Editing an antibody Fv against a colicin immunity domain-containing protein

The target was a colicin immunity domain-containing protein from Actinomycetes.

Target sequence: MAGQLDSYVIVARALVESRMSAQEFETVFLSIFRGEGDMFSDAETRALHSLFLDVDSYCSNPDLRDTGDLDDDGLIESARKFLDAVHS

Starting Fv, with VH and VL each numbered sequentially: VH: QVQLVQSGAEVKKPGSSVKVSCKASGYTRRRYSVNWVRQAPGQGLEWMGWITFKLGYTYYNPKFKGRVTITADKSTSTAYMELSSLRSEDTAVYYCARGEGGYYLDYWGQGTTVTVSS VL: DIVMTQSPDSLAVSLGERATINCRSSQSLVDDDGENKLEWYQQKPGQPPKLLIYKASNRYSGVPDRFSGSGSGTDFTLTISSLQAEDVAVYYCFHPYDFQKTFGGGTKVEIK

The two are predicted to dock like this:
């Protein structure tokens, strides 16, 4: 398992497996996100930044959500795509 | 309906810095980014970097690493690009452009001419 | 780093005739969803660029039907089916992915 990437995989897996809410995932992900990809492959770096952009688009409050913002299900699907992209 | 208005033209000496502003009017409050693109006289377009407006996270073209800083002020819907250690080859028109998450750029500012000469 | 190469550098076409602009990327621009992340922009003299095509083939709102985009992977084409006087411009392909956002070198289109 890759070192720094493992933290993101653990948190994403917790969300997908319903051990963490989408709102909790947003908080935890942003607390560990550094935007650095120097220790990752280009594919892993692209996957991580794609997940970040989806977190940036996530809005937990439906009253504040714009058209195109992600809801909980959208963020869960994004995390699943991230896990698929960084498998091996 | 969305309009991006940039600050006025600048004339600078080599080694100095320039800070260009880009103010959005209309509805801009949600999921979008501001990109900075420059164009030297007679040359093509060159992407410099962007900022996500919701979270304020920045990405830069490695060519400019260490010289470009992009910031945003949500309260005024204004983004800024600062380029330091100016050289004559930094003479260009600088554009801001809006994109949803850094995707397609459907709104552009009018451009800001920066001239670097001794 | 993705390199975007446009051809030709300039193109002269008679009014009403077809103009074809090519863009080649050094790497595939197909994402995990099968979408080609390639855009085309038009820039007239003294104006900022204007979006024409996104996702390789989708025409942006208000863009005339004579503009169309095609291609996939590494080879892309912008076609103007019947060139009009107002189409005199420089055209750029653009790859807007998260890290390696890159413009092509541009293709100048003129009336023959």
């Amino acid at each position: 398992m890759a070192g720094q990437l493992d933290s993101y995989v653990i948190v994403a897996r917790a969300l997908v497996e319903s051990r963490m809410s989408a709102q909790e995932f947003e908080t935890v992900f942003l607390s560990i996100f550094r935007g650095e990809g120097d220790m990752f492959s280009d594919a892993e770096t692209r996957a991580l930044h794609s997940l970040f952009l989806d977190v940036d688009s996530y809005c937990s409050n439906p009253d504040l959500r714009d058209t195109g913002d992600l809801d909980d299900d959208g963020l869960i699907e994004s995390a699943r795509k991230f896990l698929d992209a960084v498998h091996s | 309906q969305v309009q991006l208005v940039q600050s006025g033209a600048e004339v600078k000496k080599p080694g100095s810095s320039v800070k260009v502003s880009c103010k959005a009017s209309g509805y801009t409050r949600r999921r979008y980014s501001v990109n900075w693109v420059r164009q030297a006289p007679g040359q093509g377009l060159e992407w410099m970097g962007w900022i996500t407006f919701k979270l304020g996270y920045t990405y830069y073209n490695p060519k400019f690493k260490g010289r470009v800083t992009i910031t945003a002020d949500k309260s005024t819907s204004t983004a800024y690009m600062e380029l330091s250690s100016l050289r004559s080859e930094d003479t260009a028109v600088y554009y801001c452009a809006r994109g949803e998450g850094g995707y397609y750029l459907d709104y552009w500012g009018q451009g800001t001419t920066v001239t670097v000469s001794s | 780093d993705i390199v975007m190469t446009q051809s030709p550098d300039s193109l002269a076409v008679s009014l009403g005739e077809r103009a074809t602009i090519n863009c080649r990327s050094s790497q595939s621009l197909v994402d995990d969803d099968g979408e080609n992340k390639l855009e085309w922009y038009q820039q007239k003299p003294g104006q900022p660029p204007k979006l024409l095509i996104y996702k390789a083939s989708n025409r942006y709102s208000g863009v005339p039907d004579r503009f169309s985009g095609s291609g996939s992977g590494t080879d892309f084409t912008l076609t103007i089916s019947s060139l009009q006087a107002e189409d005199v411009a420089v055209y750029y392909c653009f790859h807007p992915y998260d890290f390696q956002k890159t413009f092509g070198g541009g293709t100048k289109v003129e009336i023959k």

No experiments stand behind these structures and binding outcomes; all are predictions.

Round 1. The consequence of VH T52S, in CDR-H2, was stronger predicted binding. The threonine had only grazed target F52 and D56, whereas the serine hydrogen-bonded to D56. Nearby, VH K54 gained a bond to the target V55 backbone and VH L55 lost its backbone bond to D56. Removing the methyl probably let the hydroxyl approach the carboxylate. This became the working design.

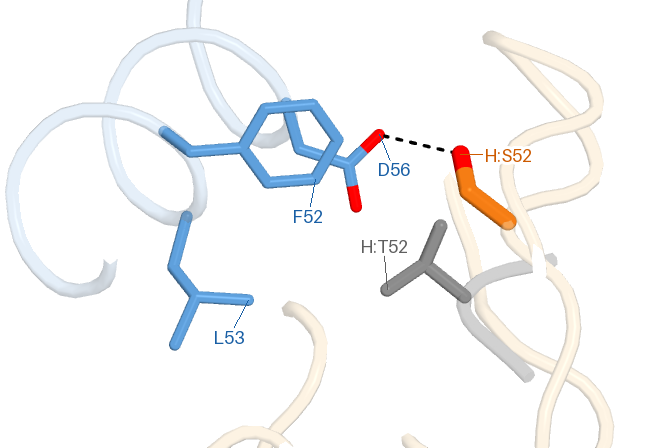
VH T52S beside target F52, L53 and D56, with the old side chain gray, the new one orange and target residues blue. Throughout, dashed lines are the polar contacts of just the one model drawn; the description keeps to bonds found in a majority of the models.

Round 2. Variant VH G101R + VL D32I showed a gain in predicted affinity. In CDR-H3, the arginine rested against target S57, which the glycine had hardly reached. In CDR-L1, the aspartate had made no lasting contact, while the isoleucine nestled among target A47, S50, K81 and A85, a patch plausibly suited to a nonpolar side chain. VL D33 lost its salt bridge to K81. Neither edit could be credited alone, and both were carried forward.

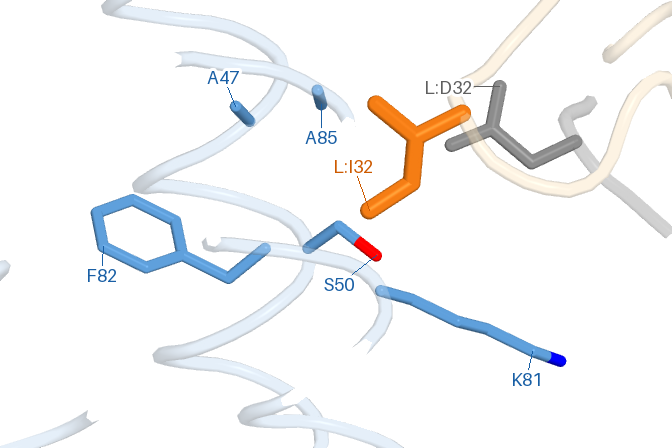
VL D32I among target A47, S50, K81, F82 and A85.

Round 3. Introducing VL I32Y had no clear effect on modelled binding. The tyrosine kept the isoleucine's contacts with target A47, S50 and K81, gave up A85, and hydrogen-bonded to D54 and S78. The site apparently had room for a ring, but the polar bonds brought no net benefit. I32 stayed.

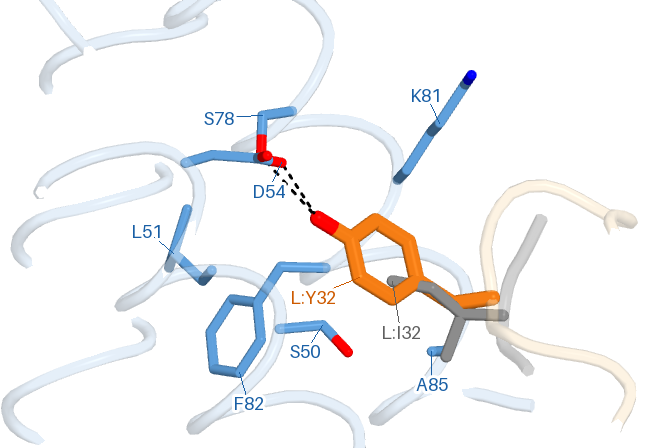
VL I32Y near target S50, D54, S78, K81 and A85.

Round 4. VL D98E, in CDR-L3, preserved predicted binding. A backbone hydrogen bond to target H49 gave way to a salt bridge with R46, seemingly an even trade. The edit was not kept.

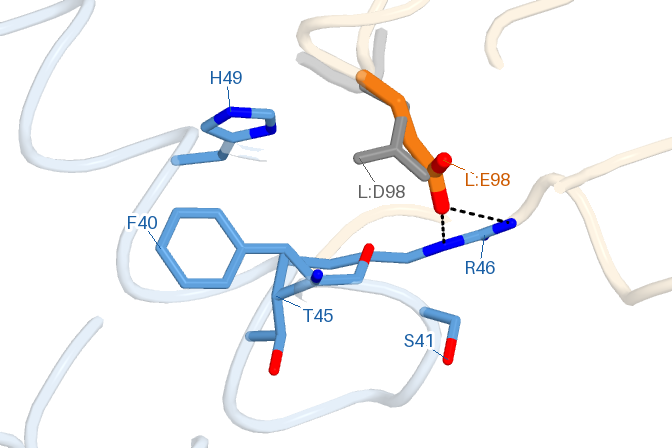
VL D98E beside target T45, R46 and H49.

Round 5. Variant VH Y103H showed essentially no change in computed affinity. Both rings lay against target L53, suggesting that this CDR-H3 contact did not depend on the tyrosine hydroxyl. The working design retained Y103.

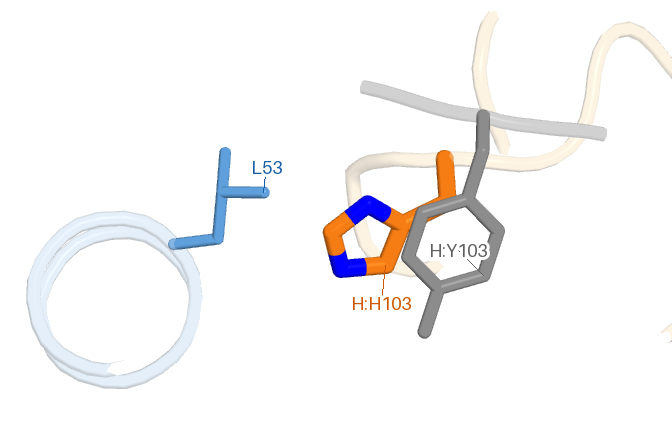
VH Y103H next to target L53.

Round 6. When introduced, VH S52D severely impaired predicted binding. The serine's hydrogen bond to target D56 was replaced by a close approach of two negative charges, and repulsion was the likely cause. In CDR-H1, VH R29 also lost its hold on target D66 and D69. S52 was retained.

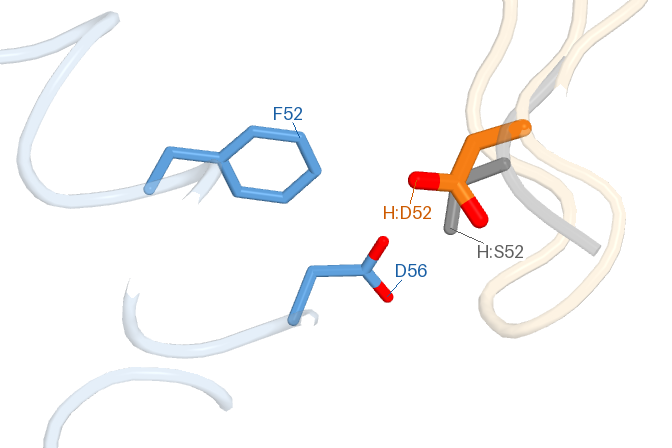
VH S52D beside target F52 and D56.

Round 7. The consequence of VH R29F was weaker predicted binding. The arginine had lain against target D66, hydrogen-bonded to the T67 backbone and formed a salt bridge with D69. The phenylalanine made no persistent contact, and neighbouring VH R30 and R31 lost bonds to the same target loop region. An uncharged ring seemed a poor match for this acidic stretch, and it was dropped.

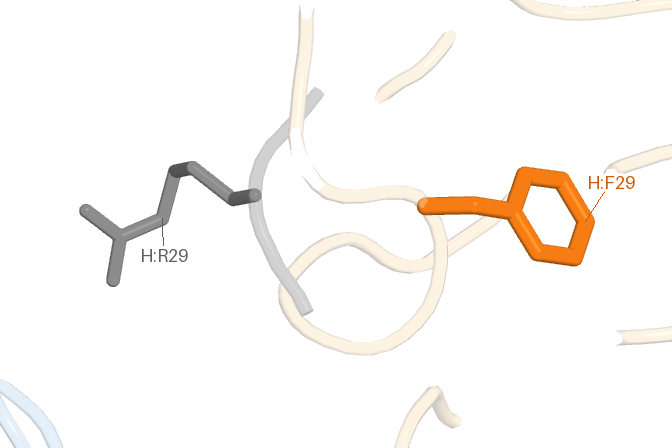
VH R29F, with the old binder laid onto the new pose and no target residue close enough to draw.

Round 8. Variant VL D31E + VL F99D suffered a large loss in predicted affinity. D31 had touched target R46, and F99 had lain against target F33, M39, T45 and H49. The variant could not be placed reliably on the target, so its contacts were unknown. A carboxylate in that largely nonpolar patch could be costly, but this round did not separate the edits. Both were discarded.

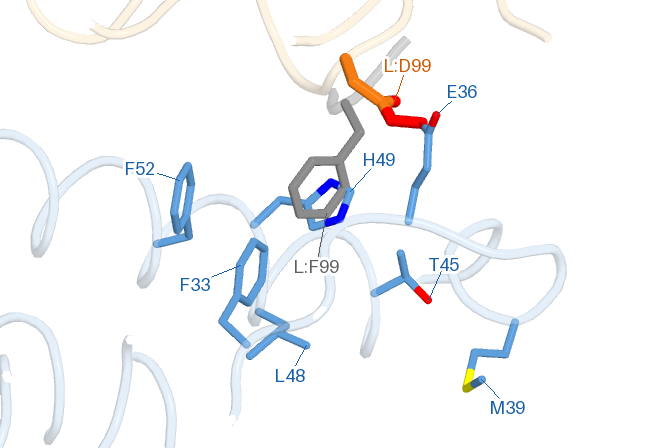
VL F99D with target F33, M39, T45 and H49.

Round 9. Introducing VH R29Y impaired modelled binding. Like phenylalanine, tyrosine formed no stable contact in place of the arginine's links to target D66, T67 and D69. A hydroxyl apparently could not substitute for a long, positively charged side chain. R29 stayed.

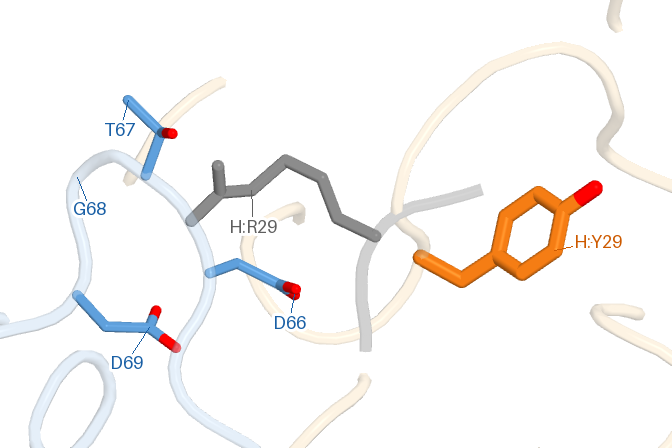
VH R29Y near target D66, T67, G68 and D69.

Round 10. VH R29F + VH R30T greatly weakened predicted binding. Neither new residue engaged the target, so R30's contacts with target L64 and D66 vanished along with those of R29. The loss exceeded that for R29F alone, suggesting that R30 made its own contribution. The working design was unchanged.

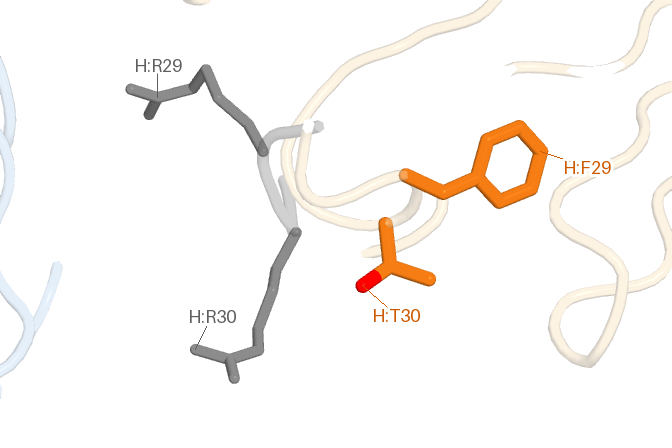
VH R29F + VH R30T, with the old binder laid onto the new pose and no target residue near enough to show.

Round 11. Variant VH Y57N + VH R101Q showed a loss in computed affinity. In CDR-H2, Y57 had pressed against target F33 and F52 and hydrogen-bonded to the L30 and F33 backbone; the asparagine only brushed the two rings. Q101 made richer contacts than the arginine had with S57, bonding to target D56, S57 and the L53 backbone. Lost aromatic packing may have outweighed these, though the edits were not tested apart. Neither was kept.

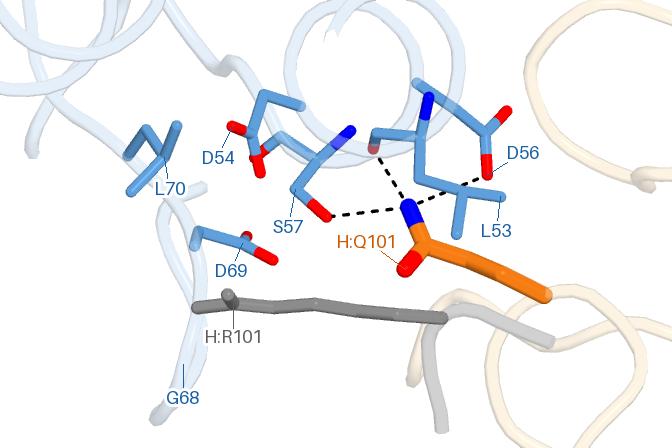
VH R101Q near target L53, D54, D56 and S57.

Round 12. On its own, VL D31E impaired predicted binding. The glutamate turned a simple contact with target R46 into a salt bridge, but VL I32 lost target A47 and VH R31 lost its salt bridge to D66. The longer side chain may have shifted the fit. The milder loss than in round 8 suggested that F99D had added harm there. D31 was retained.

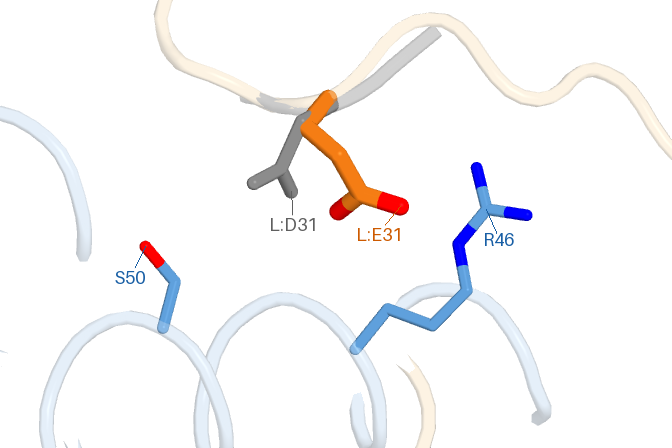
VL D31E beside target R46 and S50.

Round 13. The consequence of VH T58R + VH R101L was weaker modelled binding. T58 had skimmed target E36, and the arginine found no lasting partner. L101 exchanged R101's contact with target S57 for glancing ones with L53, S57 and G68, while VH R31 lost its links to C59, L64 and D66. Leucine may suit these acidic surroundings poorly, but the blame could not be divided. Both edits were dropped.

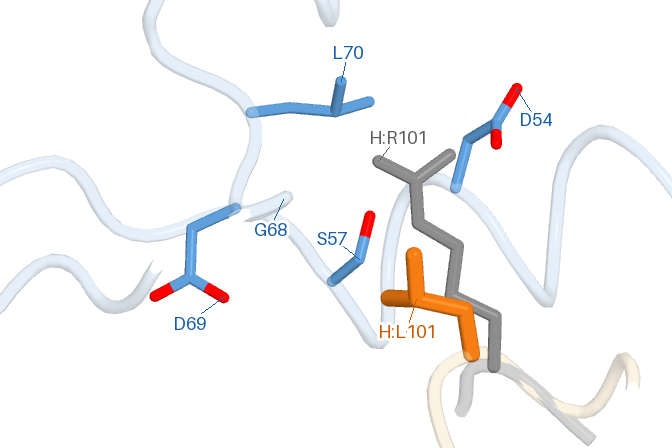
VH R101L near target D54, S57, G68, D69 and L70.

Round 14. Variant VL F99Y + VL K101L showed a loss in predicted affinity. The tyrosine kept target T45 and H49 but lost F33 and M39, and the leucine lacked even the lysine's faint contact with H49. The added hydroxyl may have drawn the ring off its nonpolar partners, although either edit could have been responsible. Neither was carried forward.

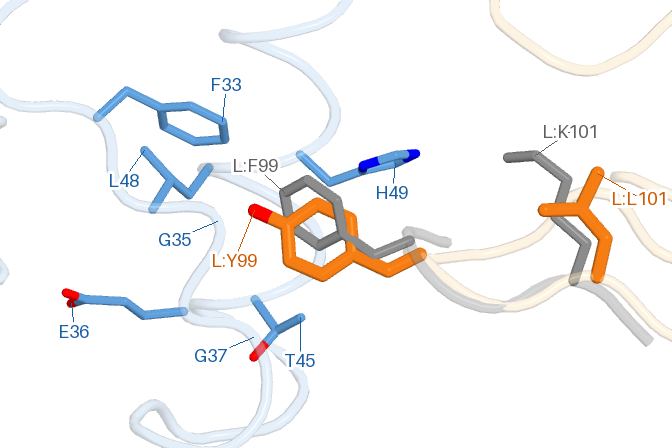
VL F99Y + VL K101L near target F33, E36, T45 and H49.

Round 15. When introduced, VL I32S impaired computed binding. The serine lost target A47 and S50 and scarcely reached K81 and A85. A restored salt bridge from VL D33 to K81 did not compensate. Since tyrosine had been tolerated, the site appeared to need enough bulk to cover the patch. I32 stayed.

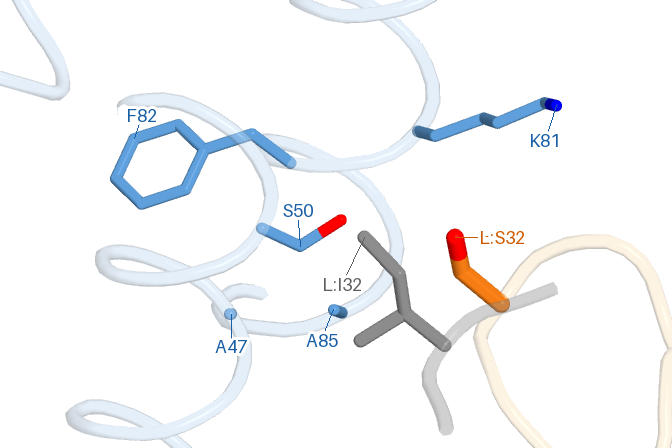
VL I32S among target A47, S50, K81, F82 and A85.

Round 16. VL D33N weakened predicted binding. The asparagine hydrogen-bonded to target K81, which the aspartate had only grazed, so the local contacts did not explain the result. Farther away, VH R29 lost its bonds to target T67 and D69. The working design kept D33.

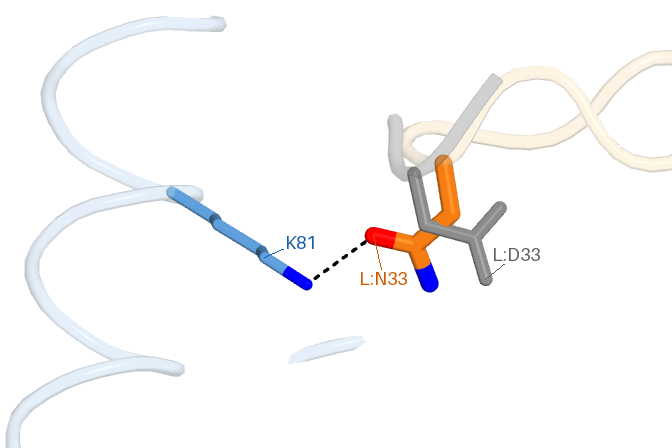
VL D33N beside target K81.

Round 17. Variant VL Y97H, in CDR-L3, showed no clear change in modelled affinity. The tyrosine's backbone hydrogen bond to target H49 gave way to light contact with R46 and H49, while VH K54 gained a bond to the target D56 backbone. The tyrosine side chain seemed to contribute little. The edit was not adopted.

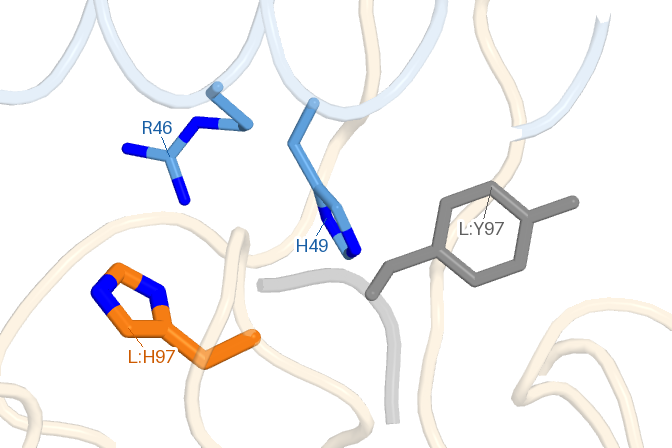
VL Y97H beside target R46 and H49.

Round 18. Introducing VL Y97V improved predicted binding. The valine kept the backbone bond to target H49 and added packing against R46. VL K101 also gained a hydrogen bond to H49, while VH Y57 reached target G35 and VH R101 reached L70. A compact, branched side chain may have seated the loop better than either ring. The edit was kept.

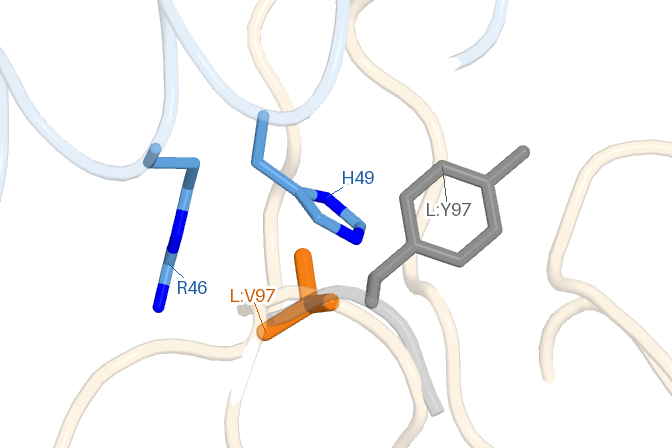
VL Y97V beside target R46 and H49.

The best design overall carried VH T52S + VH G101R + VL D32I + VL Y97V. It was predicted to bind far better than the start, with moderate confidence in the modelled interface.

Final sequence: VH: QVQLVQSGAEVKKPGSSVKVSCKASGYTRRRYSVNWVRQAPGQGLEWMGWISFKLGYTYYNPKFKGRVTITADKSTSTAYMELSSLRSEDTAVYYCARGERGYYLDYWGQGTTVTVSS VL: DIVMTQSPDSLAVSLGERATINCRSSQSLVDIDGENKLEWYQQKPGQPPKLLIYKASNRYSGVPDRFSGSGSGTDFTLTISSLQAEDVAVYYCFHPVDFQKTFGGGTKVEIK

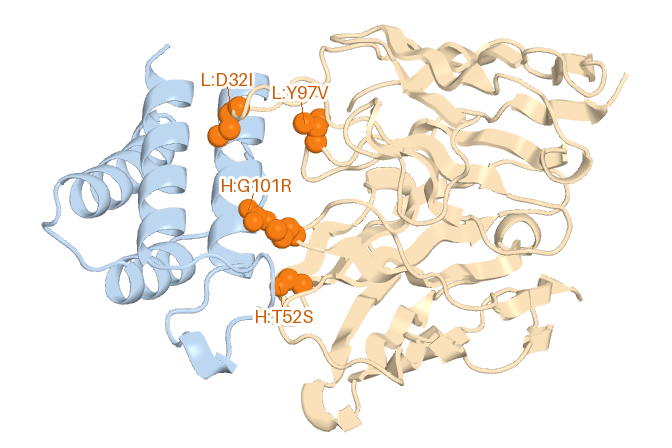
The whole final complex, with the target pale blue, the binder pale orange and side chains that differ from the start as orange spheres.

For this target, the predictions favored arginines at VH 29 to 31 facing the acidic loop around target D66 and D69, and a small, neutral hydrogen-bond donor at VH 52 facing D56. VH R101 ended in a salt bridge with target D54, though its value was never isolated. Nonpolar and aromatic side chains at VH W50, L55, Y57 and Y103 and VL F99 covered target L30, F33, H49, F52 and L53, with histidine tolerated at VH 103. The predictions also favored a bulky residue at VL 32 against target A47, S50, K81 and A85, and valine at VL 97, where the CDR-L3 backbone bonded to H49.

They disfavored a negative charge at VH 52, aromatics at VH 29, serine at VL 32, glutamate at VL 31 and asparagine at VL 33. Replacing VH Y57 or VL F99 also looked risky, though only paired edits tested them. A new salt bridge or hydrogen bond did not reliably raise predicted affinity, particularly when existing contacts were lost alongside it.